The target is a single-stranded DNA-binding protein from Actinomycetes.

Target sequence: MTGKTPMTITGNLCADIELRFTPNGVAVTNFTVASTPRHYNKQTLKWEDGETLFIRCRVWRDQAENMAESRLRKGTRVTVTGNLQQASWQDEQENKHTVYELEAEDVAASMRYAQVTVKRIVRDQQESGTHTTQTRGAEAAQPV

Starting nanobody, numbered sequentially along the chain: EVQLVESGGGLVQAGGSLRLSCVASGIKGKSYNLAWYRQPPGNERDWVATILNQRKFYADSVKGRFTVSRDNAKNTLYLQMNSLEPEDTATYYCWDKDNEIWGQGTLVTVSS

Predicted structure:
Amino acid sequence: MTGKTPMTITGNLCADIELRFTPNGVAVTNFTVASTPRHYNKQTLKWEDGETLFIRCRVWRDQAENMAESRLRKGTRVTVTGNLQQASWQDEQENKHTVYELEAEDVAASMRYAQVTVKRIVRDQQESGTHTTQTRGAEAAQPV
Amino acid sequence: EVQLVESGGGLVQAGGSLRLSCVASGIKGKSYNLAWYRQPPGNERDWVATILNQRKFYADSVKGRFTVSRDNAKNTLYLQMNSLEPEDTATYYCWDKDNEIWGQGTLVTVSS
């Protein structure tokens, strides 16, 4: 699709990460990032907060699972890169709701104010001296 | 050779219970992300339940009736199925996402 709207936002998680699965078994998490811009006021010699931007984000599949397992908490600073999209639905009273969501391509923990421990996801398949599976690949892609 | 072998399927009356087992052998790496899927006759494979590390997730159609669990000492994934309905009739497969391998399936038939 021409006209994708790429966006990067850095800010703090508004809640702990909650993982869920679609009926087809696809992992997903929705979360909101709060980004508060700051500016330096030369008259007061202080940094001052601007208006907070709240962006709803959605992450799928392995990255959603990795986020849920990474002990991210409310207040954790993250950077999210993806494409901004509009989402619409009707509630139980048939009122239409429209919001913007960032479909995330990548989520990174910010190290500006935190130390980060990395645990690599190791799959038992490509290394010399381990076992060889006979049925992987194509079938794994379909059920999720 | 890495293998997943399901067992415990069979014929059961509606309202009955079954417990499925999936025994893993030959796996030397991590096995944290395990799932049950089912394929009703003539239909596509549907997700049933996932255990991710210690957290358990269920399809809406089975919540409250099915329980996924595992015994790490036996390398076995379980699916306890209670209050079975004819719509639960399917071949049930276990899936190990970390090792990207399917079991061969076990047939469950629920009669009315």

The structures and binding outcomes here are all computed predictions, with no measurements behind them.

The first design carried K97N and was predicted to underperform the starting nanobody. In the binder's CDR3 loop, K97 had formed salt bridges with the target's D62 and E65. Asparagine is shorter and uncharged, so losing that attraction probably hurt, although the variant could not be placed reliably on the target.

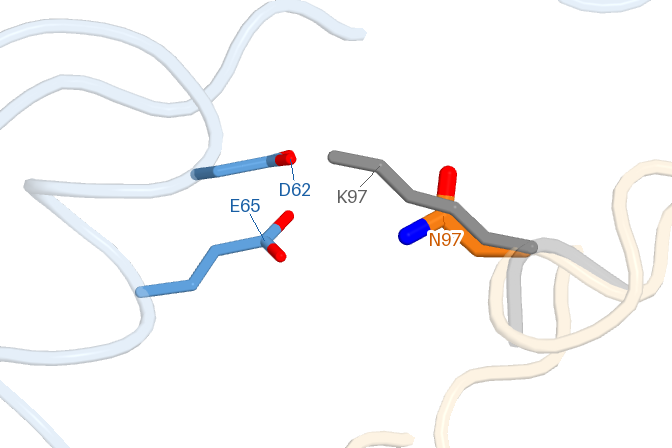
K97N laid onto the earlier design's pose, with the old side chain in gray, the new one in orange and target residues D62 and E65 in blue. The close-ups each come from a single predicted structure, whose polar contacts are dashed; the discussion ignores those that don't recur across predictions.

With G26Q and T50M, the modelled complex was likely looser than with the starting nanobody. G26 in CDR1 had no lasting contact with the target, while T50 in CDR2 rested against the target's F21. A longer methionine may have crowded that ring, but the new binding position was uncertain and neither edit was tested alone.

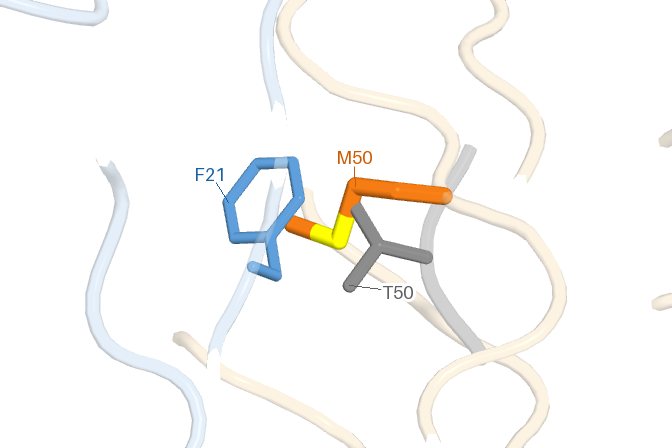
T50M beside the target's F21.

Checked in silico, G26K with N53I looked like a large downgrade. N53 in CDR2 had hydrogen-bonded to the target's E69, which an isoleucine side chain cannot do. That was a plausible cause, though no dependable structure emerged and the lysine at binder position 26 may have contributed.

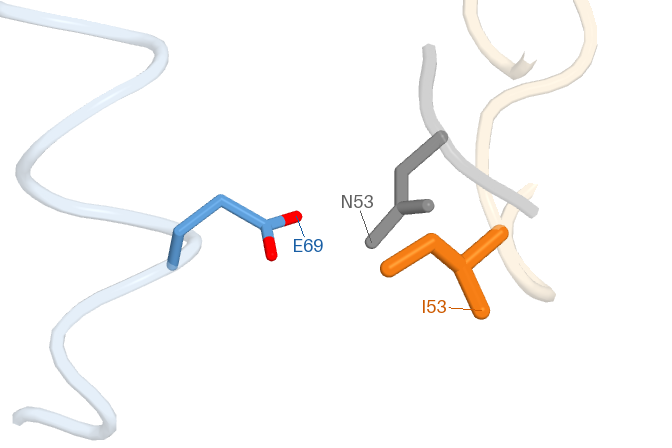
N53I beside the target's E69.

Predicted affinity after G26S and F57L turned out far lower. The ring of F57 in CDR2 had lain against the target's L19 and F21. Leucine is also hydrophobic, but being smaller and nonaromatic, it may have covered that patch poorly. The placement was again unresolved, and the effect of G26S could not be separated out.

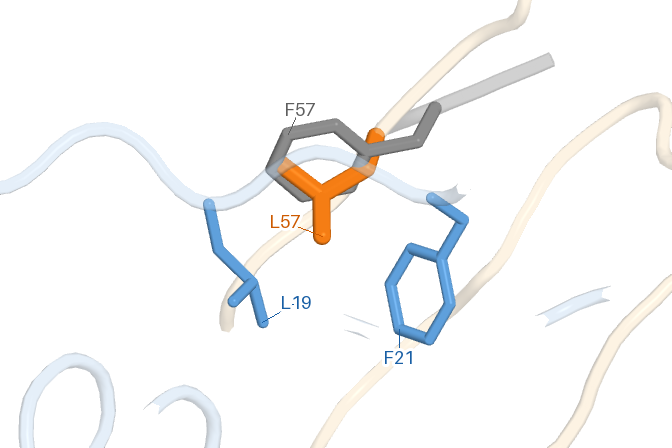
F57L with the target's L19 and F21.

Next came G29S with K97Y, and the result was a much looser predicted binder. G29 in CDR1 had only grazed the target's D124, whereas replacing K97 again removed the charge that paired with the target's D62 and E65. There was no trustworthy complex to inspect, but two setbacks involving this lysine suggested that its charge mattered.

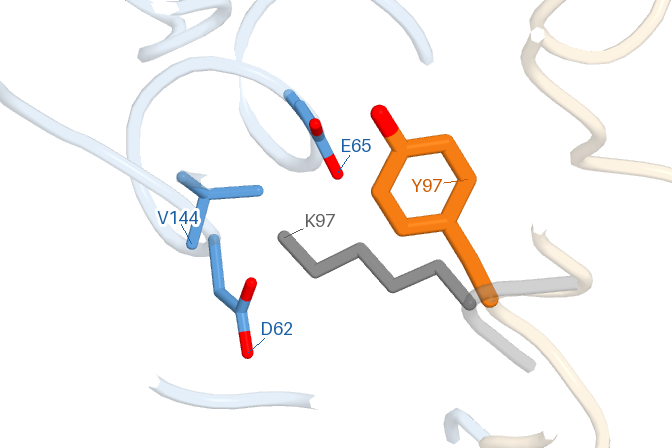
K97Y laid onto the earlier design's pose, with the target's D62, E65 and V144.

A design with W95Y performed like the starting nanobody in the predictions. Neither aromatic side chain at this CDR3 position held a consistent contact with the target. The binder shifted and its D98 gained a backbone hydrogen bond to the target's R123, to no evident benefit. The starting nanobody remained the best design so far.

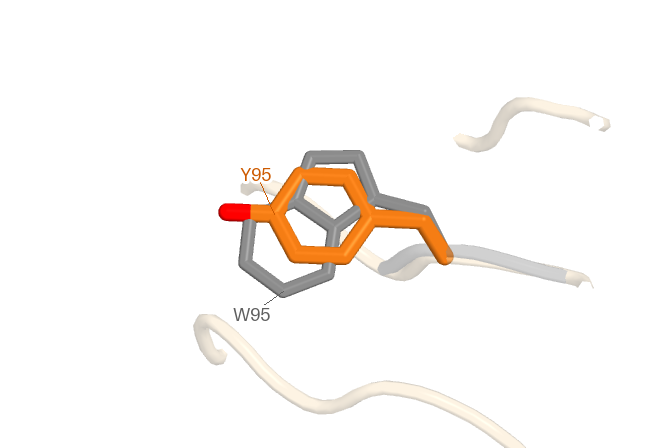
W95Y with the old binder laid onto the new pose and no target residue near enough to draw.

The complex bearing G29S and N99R was predicted to be tighter than that of the best design so far. Where glycine had only brushed the target's D124, S29 made both a backbone and a side-chain hydrogen bond to it. In CDR3, N99 had lacked a regular partner, but R99 formed a salt bridge with that same aspartate.

Engaging D124 from two loops seemed to outweigh the loss of the bridge from binder K97 to target E65 as the binder moved. Neither edit could take sole credit, and both were carried forward. The presence of G29S here also pointed to K97Y as the likelier problem in their earlier pairing.

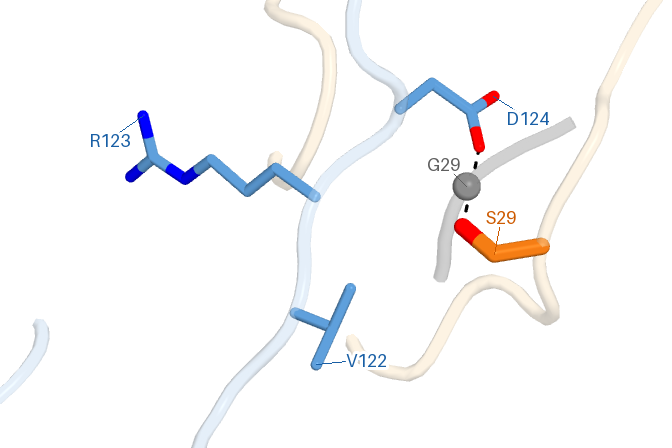
G29S with the old binder laid onto the new pose, beside the target's V122, R123 and D124.

Adding F57Y improved predicted affinity further. Tyrosine kept the aromatic ring against the target's L19 and F21 while adding a hydroxyl. As the binder resettled, its framework residue W47 gained a backbone-to-backbone hydrogen bond with target P23, and K97 recovered its bridge to E65, though binder R55 lost its packing against target A68. The benefit may have come from this overall fit, since Y57 itself found no new partner. The edit was kept.

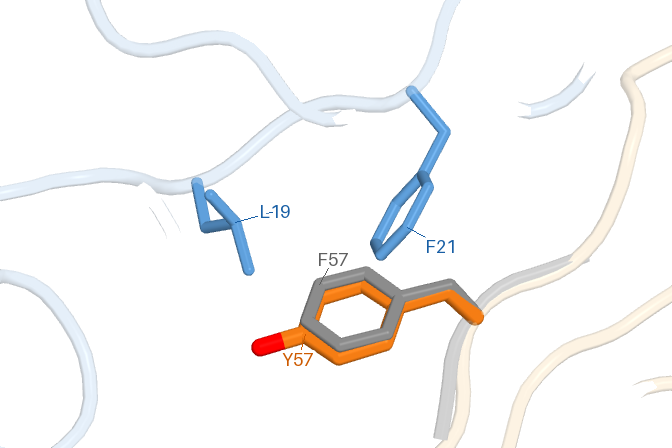
F57Y with the target's L19 and F21.

The N53S design was predicted to underperform the best design so far. Asparagine had hydrogen-bonded to the target's E69, but serine scarcely reached it, and binder K97 lost its bridge to E65. Together with the design containing N53I, this suggested that position 53 needed both a hydrogen bond donor and enough length to use it.

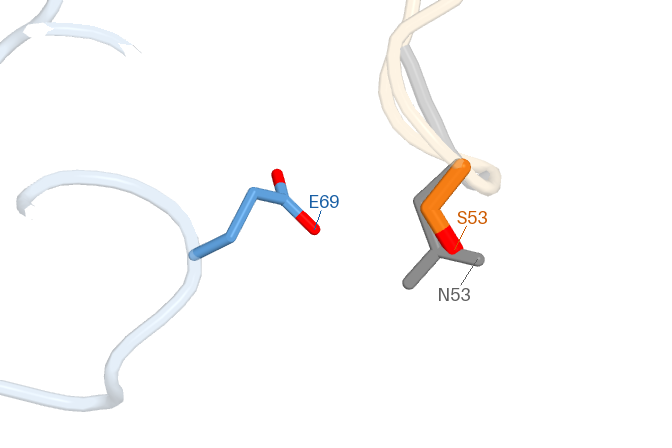
N53S beside the target's E69.

With N33H, the modelled complex was likely about as tight as the best design so far. Histidine preserved this CDR1 position's hydrogen bond to the target's E65 and added packing against F21 and E65. The binder shifted, bringing its Y32 against target I121 but breaking the bridge from K97 to E65. Gains and losses may have cancelled, and N33 stayed.

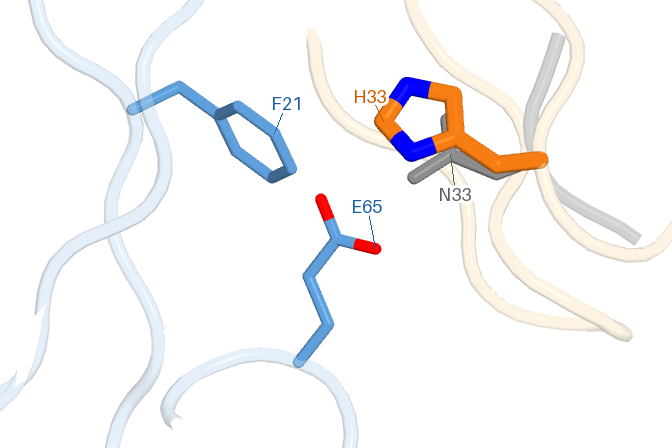
N33H with the target's F21 and E65.

In silico, the pair K30M and S31A looked like a downgrade. Neither CDR1 position had a persistent target contact before or after, so local contacts did not explain the result. The effect may have been indirect: the binder moved, losing the hydrogen bond from its N53 to target E69 and the bridge from its K97 to target E65.

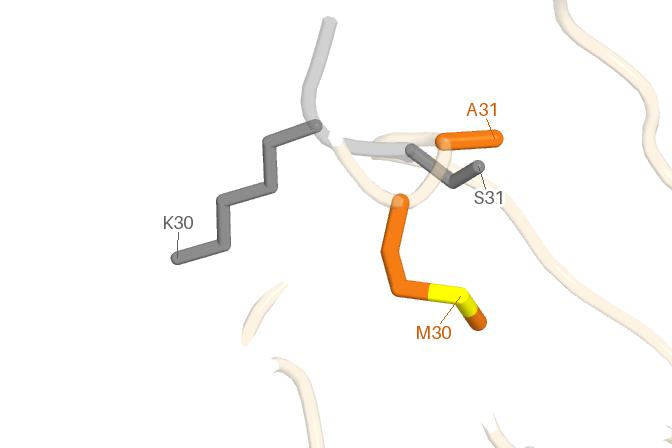
K30M and S31A with the old binder laid onto the new pose and no target residue near enough to draw.

Computed affinity following S29H turned out essentially unchanged. Like serine, histidine made backbone and side-chain hydrogen bonds to the target's D124, which suggested that either polar side chain could serve. A shift also gave binder K97 a backbone hydrogen bond to target R123, without a clear payoff. S29 was retained.

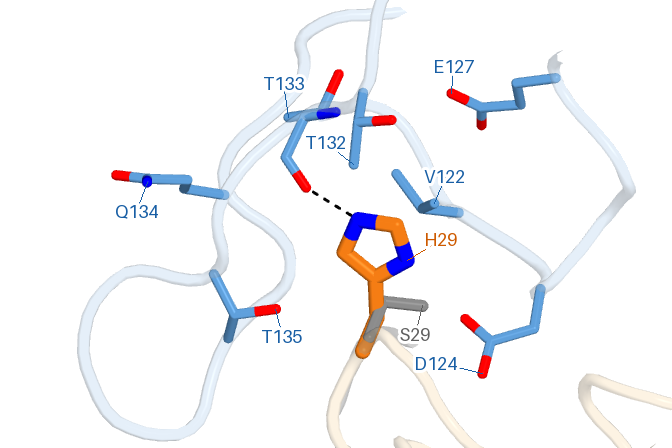
S29H with the old binder laid onto the new pose, among target residues including V122, D124 and E127.

K56P and D98A were evaluated together, giving a tighter predicted binder than the best design so far. Position 56 in CDR2 made no sustained target contact as either lysine or proline. In CDR3, D98 had only skimmed the target's R123, whereas A98 formed a backbone-to-backbone hydrogen bond with D124. Binder Y32 also settled against target I121, while S29 lost a hydrogen bond to D124 and W47 lost its backbone bond with P23.

Removing a negative charge near D124 may have let the backbones approach, and proline may have stiffened CDR2. Their contributions were not separated, and both edits were carried forward.

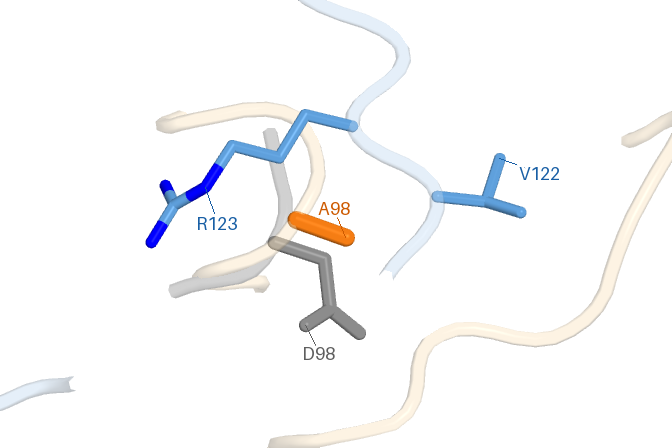
D98A beside the target's V122 and R123.

Combining L52Q with Y57E sharply weakened predicted affinity. L52 in CDR2 had nestled against the target's E65 and E69, and Y57 had covered L19 and F21. The variant adopted a different binding position, with Q52 just grazing target I17 and E57 finding no stable partner. A charged glutamate was probably a poor match for the hydrophobic patch, though losing the leucine could also have mattered.

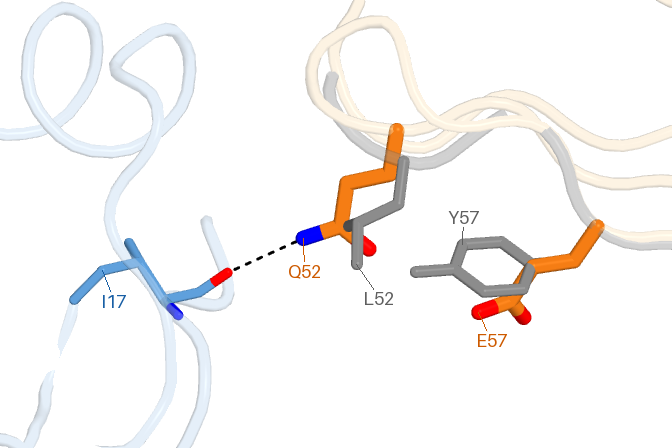
L52Q and Y57E with the old binder laid onto the new pose, showing the target's I17.

A design with R99Y and E100R was predicted to perform like the best design so far. By this stage, binder R99 simply rested against target D124, while E100 formed a salt bridge with R123 and both hydrogen-bonded to and lay against Q125. After these CDR3 edits, Y99 had no regular contact and R100 only brushed target Q142. The binder shifted, its W95 met target P143, and its V2 lost a backbone hydrogen bond to target Q126. The contacts did not readily explain why so much was lost at no apparent cost, and the edits were not kept.

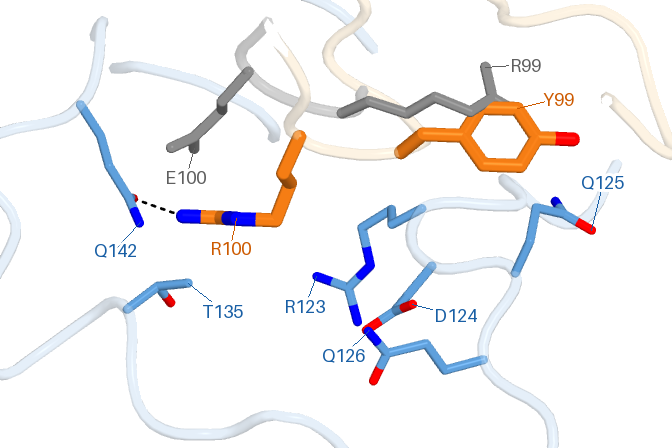
R99Y and E100R among target residues including R123, D124, Q125 and Q142.

The best design overall carried G29S, K56P, F57Y, D98A and N99R. It was predicted to bind far better than the starting nanobody, with a confidently modelled interface.

Its sequence: EVQLVESGGGLVQAGGSLRLSCVASGIKSKSYNLAWYRQPPGNERDWVATILNQRPYYADSVKGRFTVSRDNAKNTLYLQMNSLEPEDTATYYCWDKAREIWGQGTLVTVSS

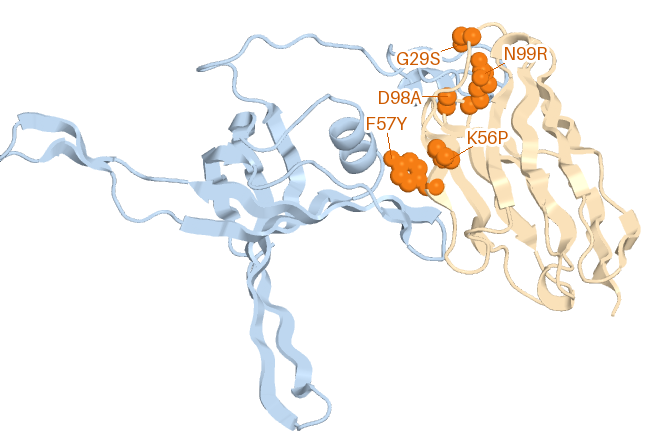
The whole final complex, with the target in pale blue, the binder in pale orange and the side chains that differ from the start as orange spheres.

For this target, the predictions favored a binder that covered the hydrophobic patch at L19 and F21. An aromatic ring at binder position 57 suited it, with tyrosine ahead of phenylalanine, while W47 and T50 also lay against F21. Designs with leucine or glutamate at 57, or methionine at 50, fared worse, although each carried a second edit.

Along the target's acidic helix, at D62, E65 and E69, the predictions favored positive charges and hydrogen bond donors with enough reach. Binder K97 and R55 supplied the salt bridges, N33 and N53 the hydrogen bonds, and L52 the packing. Histidine was tolerated at 33, but the results argued against neutralizing K97 or making N53 shorter or nonpolar.

At the target's loop from I121 to Q126, the favored combination was a polar side chain at binder position 29 and alanine in place of aspartate at 98, both contacting D124. These arrived alongside R99 and P56, respectively, while positions 99 and 100 later tolerated a joint replacement. Residues without direct contacts were not automatically safe to edit: changing binder K30 and S31 together lowered predicted affinity, as did every pair of edits that replaced G26.